# Replacements in a minibinder directed at a cytidine deaminase

A serine lies in a strand of the cytidine deaminase from Candidatus Saccharibacteria bacterium, offering its hydroxyl and its backbone for hydrogen bonding amid largely hydrophobic neighbours. This strand region and a nearby helix form the site for an 81-residue minibinder.

Target sequence: MTQDNVFIAPLKKLAKASKAQLGGVACFVLKNGAIISSGLNHNPTGKPMEMLVDGKLVSRPEVVHAEVAAIQAATANGVDLADATLLLTMSPCIKCAQQIVKTDIARVHYLYEWWDKAGLDTLRAANVKVKKVRQEK

Starting binder: MSESKKESKELLKTILEIAEIVLEFLIKKGKLSADEETSKSYYRRAARALFSSFYSFDLEEAEKDIEKNFKKFMKKIKKLK

Backbone model:
């Protein structure tokens, strides 16, 4: 059993706490078998996560993604991210991947793959190890 | 406002449950000592790491809930020995 397995169900439980109608995304930052930071997609203004544009529900531009929230929290608390693993419910988009590569995070593991692979390609190009986690039932 | 406080309490409950699940697993696997000082230190750090990432909550109230739930959790962990 890999170190990721113990965190899969807790991560999904956290993602369900998201207020996003379009889908909750959660992140754990793992180091030495411990959660050292976490993140959940949210609107820092306290406003709803989405708005209507031409009758279509879209994410508001100020919404913070789970991985960015986790990194910002770690930075604010002086948490050392070197050799850490991000465990995500959803693989990162390109913008989030660009934030991850600015850190010393070594690995990104994810449960589900985002349709646009540019984020994973960005991580690979920066020598961040990526892995889709096997979910055994 | 009261709905915001209710949602904050529900999120805190979820965070504490997550911290307990992870801590219990680590203790059962022999990866973390079950003594009270070590377990309390880990539990508080895990809960704060989870909690501080999400929203501005009343941290004083959250700390009271962390302490209360940790005492209940330690009774459970002592039975695992």

All structures and outcomes described here are computed predictions, and real binding may differ.

At the start, helix 1 of the binder lays I18, V22 and F25 along the target helix that bears V6, F7, P10 and L14, while binder E7 and E17 form salt bridges with target K19 and K13, respectively. Helix 2 meets the strands around the serine, target S38, and F54 in the following loop rests against target L40. Each round alters the running best, which changes only when a variant is predicted to improve on it.

## Round 1: S52G/Y55H

The binder with S52G/Y55H is predicted to match the running best. Binder S52, in helix 2, only grazes target N77, and glycine is similarly peripheral to target A73 and N77. Neither tyrosine nor histidine at loop position 55 holds a lasting contact. Binder Y42 gains a hydrogen bond to the backbone of target G33 without evident benefit, and the starting design is retained.

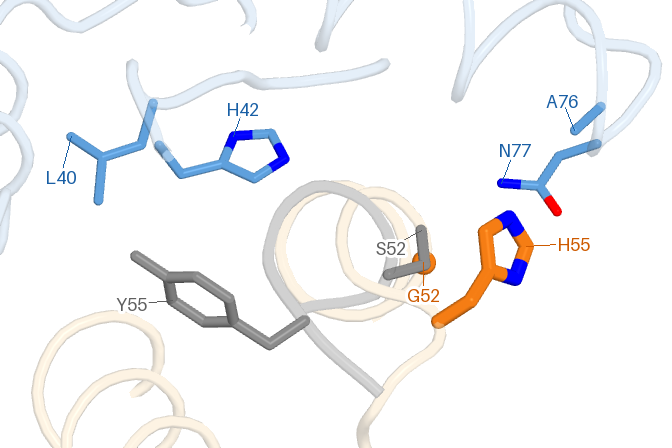
S52G/Y55H, with old side chains in gray, new ones in orange, and target L40, H42, A76 and N77 in blue. Each close-up shows one of several predicted models, with close polar atoms joined by dashes; only those that persist from model to model count as bonds in the text.

## Round 2: M1S/S53A

When M1S/S53A is introduced into the running best, predicted binding is improved. Binder S53, in helix 2, hydrogen bonds to the backbone of target S38, whereas alanine fits against S38 and G39. New contacts also join binder L26 to target V6, binder A49 to target S37, and binder Y42 to the backbone of target G33.

A methyl group may suit the close approach to a glycine better than a hydroxyl, which must shed water on burial. Binder position 1 stays clear of the target, making S53A the likelier cause, although it is not tested alone. Both replacements are carried forward.

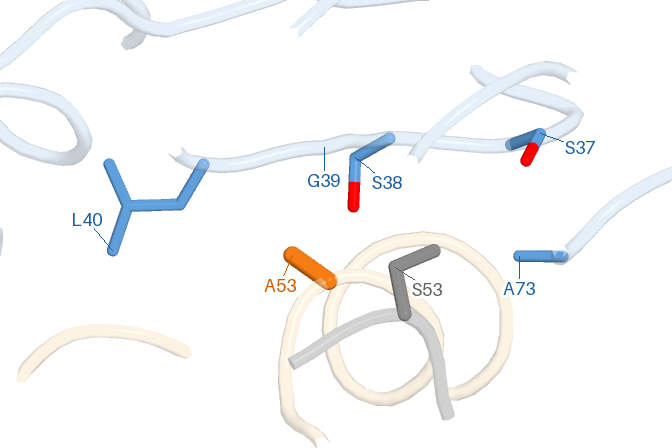
S53A beside target S37, S38, G39, L40 and A73.

## Round 3: S52L

The modelled interaction made by the S52L variant loses strength against the running best. Serine lightly brushes target S37, S38, A73 and N77, while leucine settles against N77. Binder L50 gains contact with target S38, but binder A49 loses its backbone hydrogen bonds to that residue, and binder Y42 its bond to target G33. The bulkier side chain may push helix 2 out of position, and it is not kept.

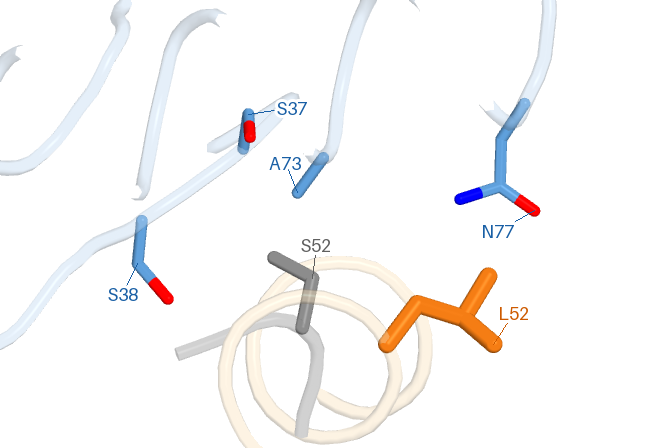
S52L with target S37, S38, A73 and N77.

## Round 4: Y55P

As far as predicted binding goes, Y55P is beneficial. Tyrosine and proline at this loop position both merely skim target H42, so the contacts do not explain the gain. Proline restricts backbone rotation and may steady the loop next to binder F54. It joins the running best.

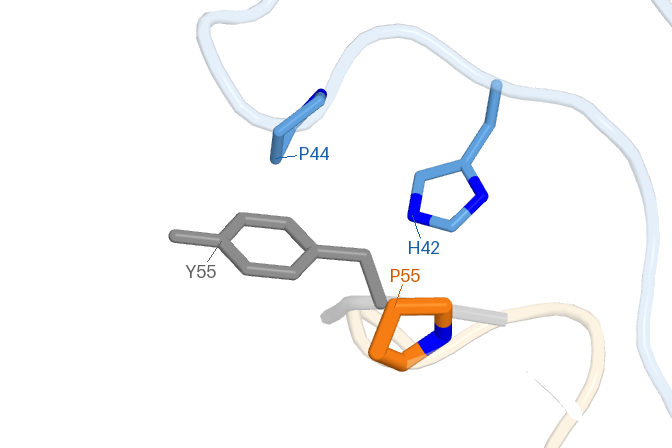
Y55P near target H42 and P44.

## Round 5: S52P

The binder with S52P is expected to match the running best. In the current model, binder S52 hydrogen bonds to target S37 and S38, including the S38 backbone. Proline exchanges these bonds for contact with target A73. Binder P55 also meets target H42, while binder Y42 loses its bond to target G33. New nonpolar contact may offset the lost polar bonds, and serine stays.

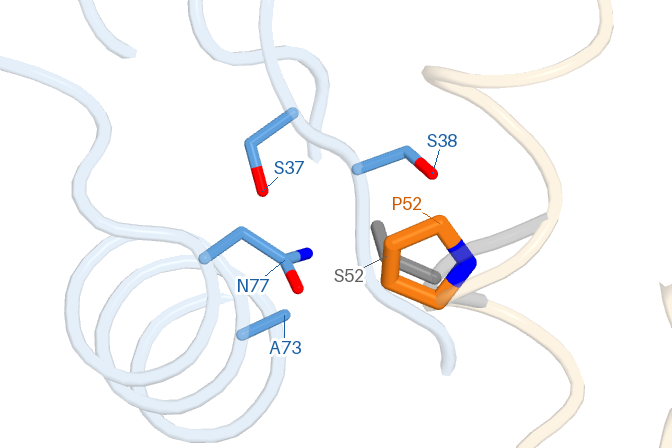
S52P alongside target S37, S38, A73 and N77.

## Round 6: A49I/A53S

When A49I/A53S is introduced, predicted binding is greatly weakened. Binder A49, in helix 2, lies against target I35 and I36 and bonds through its backbone to target S38. Isoleucine touches I36 and S37 but loses those bonds. Serine at binder position 53 hydrogen bonds to S38, yet gives up alanine's contacts with target L14 and G39.

Farther away, binder Y42 separates from target G33 and A34, and binder I18 from target K13. The pattern suggests that a branched side chain and an added hydroxyl disturb a tight fit, though their shares cannot be separated. Both are discarded.

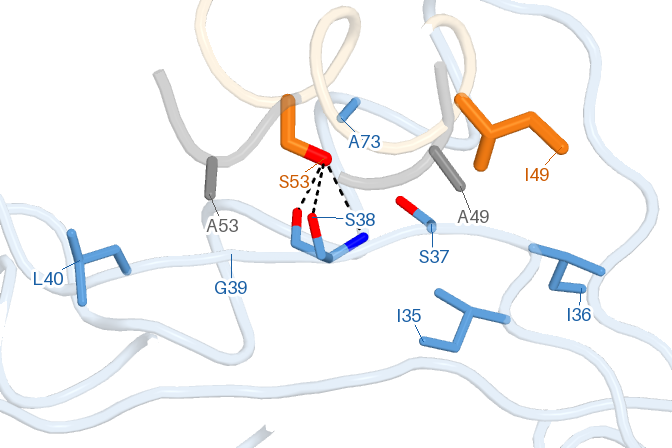
A49I/A53S with target I35 through L40 and A73.

## Round 7: K31L/K40R/A47V

The computed interaction made by the K31L/K40R/A47V variant gains strength over the running best. Binder position 31 is in a loop and positions 40 and 47 are in helix 2. None holds a consistent target contact before or after, leaving the gain unexplained at the interface. An effect on the binder's own fold is possible, but no single replacement can be credited. All three are carried forward.

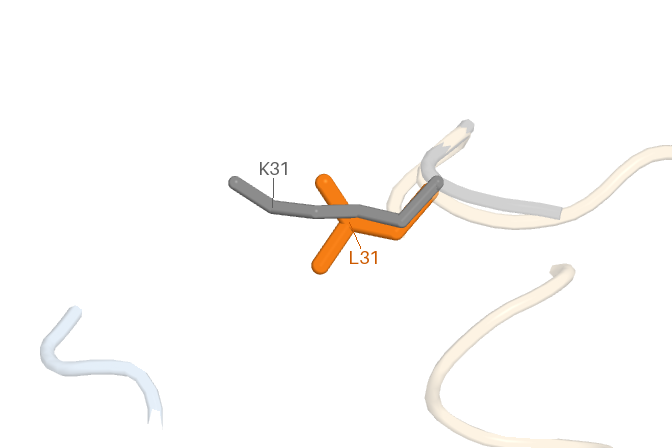
K31L, with no target residue near enough to be drawn.

## Round 8: F54M

For binding the target, F54M is predicted to be detrimental. The phenylalanine in the binder's loop spans target L14 and L40, linking the helical and strand parts of the site. Methionine holds neither, and binder A53 loses contact with target S38. A rigid, flat ring seems to fill this space better than a flexible chain, so F54 remains.

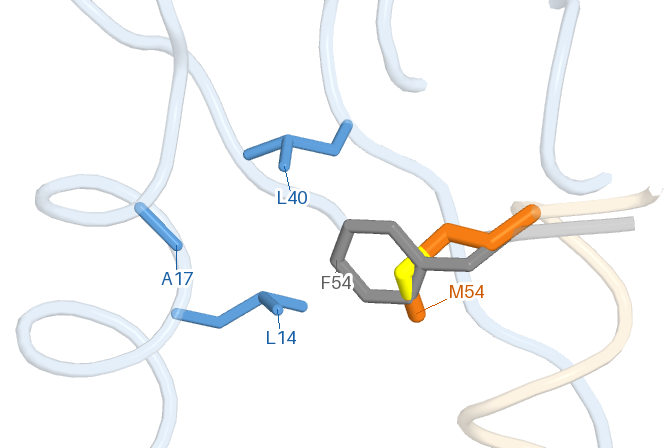
F54M with target L14, A17 and L40.

## Round 9: F25E

The binder with F25E is predicted to outbind the running best. Both side chains lie against target V6 from helix 1, and binder K29 now reaches V6 too. Glutamate can contact valine through its methylene groups while turning its charged end to water, which may suit this position better than a large hydrophobic ring. F25E is adopted.

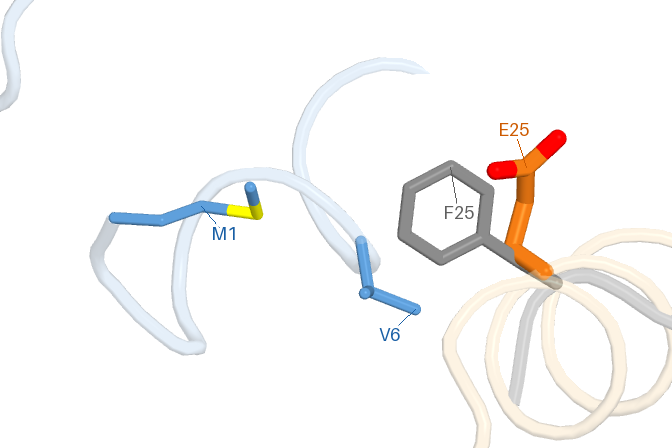
F25E near target M1 and V6.

## Round 10: I15L

When I15L is introduced, modelled binding is left essentially unchanged. Binder I15, in helix 1, has no persistent target contact, and leucine only just reaches target L14. Rearranging a hydrophobic side chain at this margin appears to add little, and isoleucine is retained.

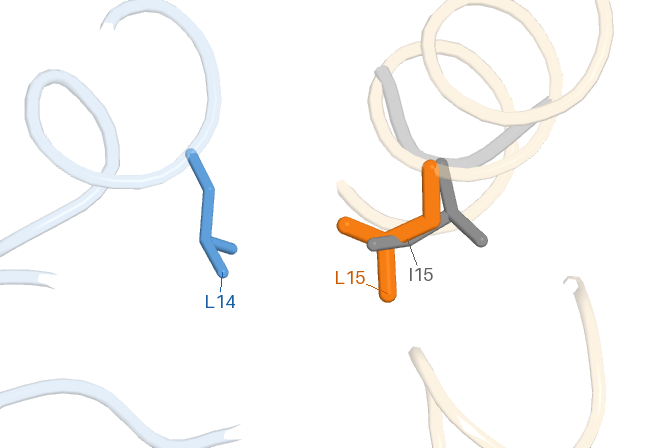
I15L beside target L14.

## Round 11: F54Y

The interaction made by the F54Y variant is predicted to lose strength against the running best. Binder F54 now contacts target L14, A17 and L40, of which tyrosine keeps only L40. Binder E25 also loses target V6. The added hydroxyl is probably hard to accommodate among nonpolar residues. Together with the methionine result, this suggests that both shape and hydrophobicity matter, and phenylalanine stays.

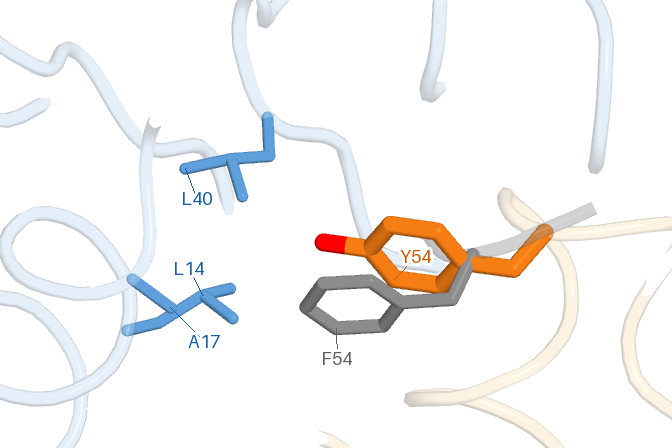
F54Y with target L14, A17 and L40.

## Round 12: K29A/A49G/S52P

In terms of computed binding, K29A/A49G/S52P is detrimental. Alanine at binder position 29, in helix 1, no longer reaches target V6. Glycine at 49 keeps the backbone bonds to target S38 but loses contact with I35, I36 and S37, although binder L50 picks up I35. Proline at 52 again trades hydrogen bonds for contact with target A73. Since S52P alone is neutral in an earlier background, the other replacements or the combination probably carry the cost. None is kept.

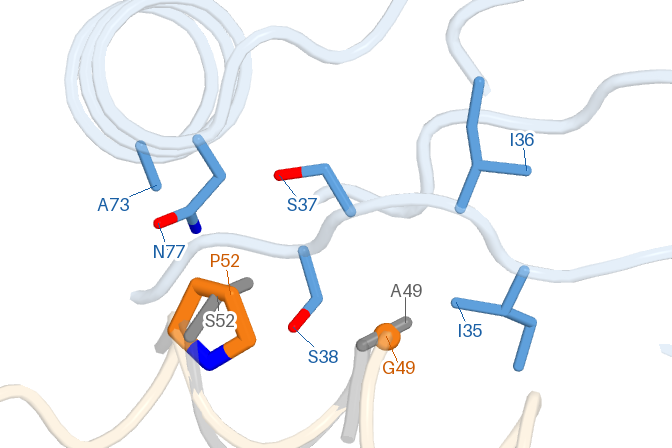
A49G/S52P with target I35 through S38, A73 and N77.

## Round 13: L26M/A49G

The binder with L26M/A49G matches the running best in predicted binding. Methionine in helix 1 preserves leucine's contact with target V6. Glycine again sheds alanine's contacts with target I35, I36 and S37 while keeping the backbone bonds to S38. Binder L50 gains target I35 and binder L31 gains target Q3, perhaps in compensation. The backbone at position 49 thus seems to matter more than its methyl group. The running best is unchanged.

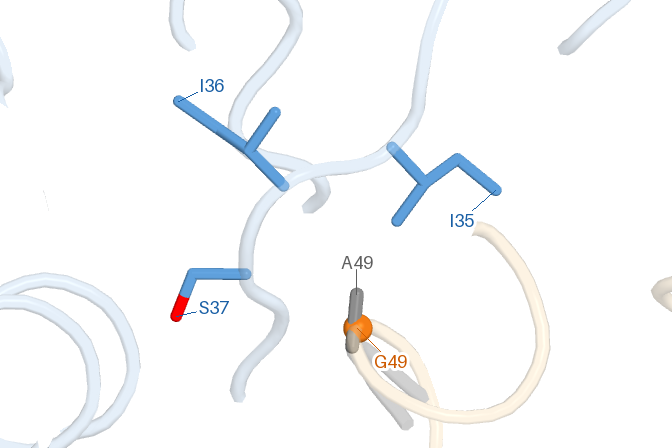
A49G beside target I35, I36 and S37.

## Round 14: E25Q

With E25Q in the running best, binding is expected to remain essentially the same. Glutamine touches target V6 as glutamate does. The benefit of replacing binder F25 therefore seems to need no negative charge, since a neutral polar chain of similar length serves as well. E25 is retained.

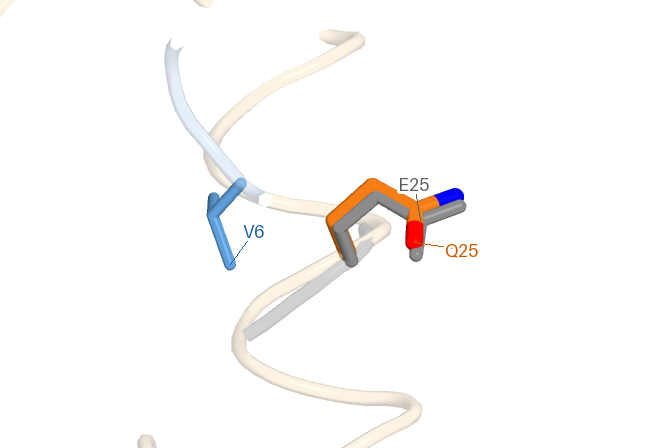
E25Q next to target V6.

## Round 15: A49K

The modelled interaction of the A49K variant loses strength against the running best. Lysine still contacts target I35 and I36, and its backbone still bonds to target S38, but the backbone-to-backbone bond with S38 and the contact with S37 disappear. As with isoleucine, a larger side chain plausibly keeps helix 2 from approaching the strand closely. Alanine stays.

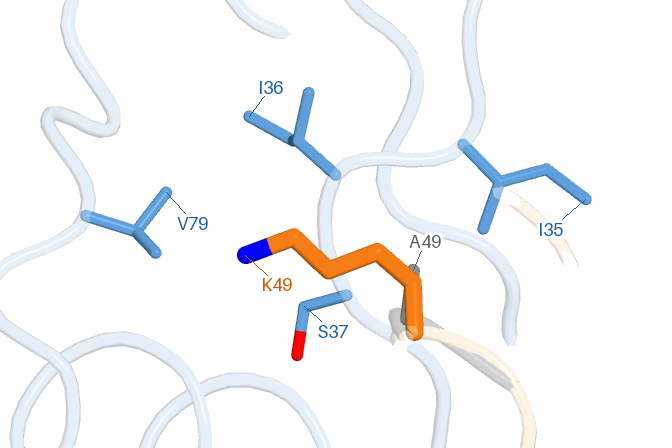
A49K with target I35, I36, S37 and V79.

## Round 16: L50E

As far as predicted binding goes, L50E is severely detrimental. Binder L50, in helix 2, leans on the ring of target F28. Glutamate loses this contact while keeping the backbone bond to target S38, and a new contact between binder L31 and target Q3 does not compensate. Putting a carboxylate on a hydrophobic surface in place of leucine is the likely penalty, and the replacement is discarded.

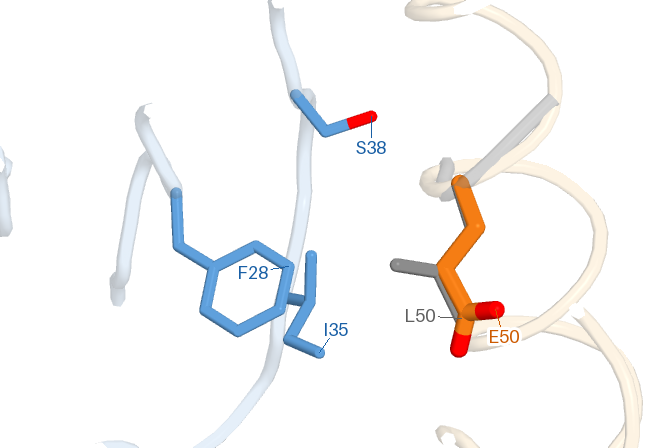
L50E with target F28, I35 and S38.

## Round 17: T14V/K29A

The binder with T14V/K29A is predicted to underperform the running best. In helix 1, binder T14 rests against target K13, which valine only brushes, and alanine at 29 again loses target V6. Binder A53 gains contact with target L14. Both variants containing K29A fare worse, which suggests that lysine's long chain is useful, though neither isolates it. The pair is not kept.

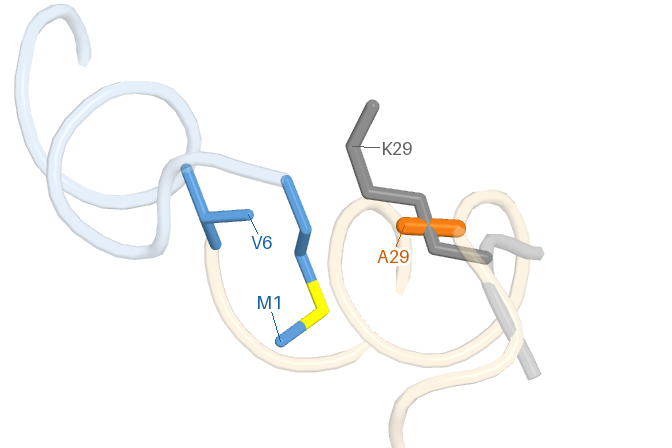
K29A near target M1 and V6.

## The resulting design and the preferences of the site

The best design overall emerges from round 9 and carries M1S/F25E/K31L/K40R/A47V/S53A/Y55P. It is predicted to bind far better than the starting design, and its interface is modelled with confidence.

Final binder: SSESKKESKELLKTILEIAEIVLEELIKKGLLSADEETSRSYYRRAVRALFSAFPSFDLEEAEKDIEKNFKKFMKKIKKLK

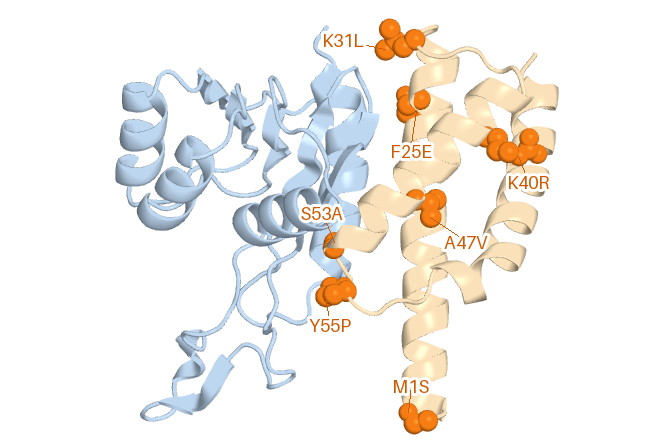
The whole final complex, with the target in pale blue, the binder in pale orange and side chains that differ from the start as orange spheres.

The predictions favor a binder that brings helix 2 close to the strand around target S38, with backbone hydrogen bonds from binder positions 49 and 50. Position 49 is best kept small, and alanine appears preferable to serine at 53, over target G39. Leucine at 50 covers target F28, and phenylalanine at 54 fits among target L14, A17 and L40, with proline favored at 55. Binder Y42 extends the interface to target G33 and A34, while the hydrogen bonds of binder S52 appear replaceable.

Along the target helix, the favored design places hydrophobic I18, I21 and V22 around target P10, and T14 and E17 against target K13, though none of these is varied alone. Near target V6, it uses a polar residue at binder position 25, either glutamate or glutamine, together with an aliphatic chain at 26 and probably a long one at 29. The predictions disfavor bulky side chains at 49, leucine at 52, methionine or tyrosine at 54 and, especially, glutamate at 50.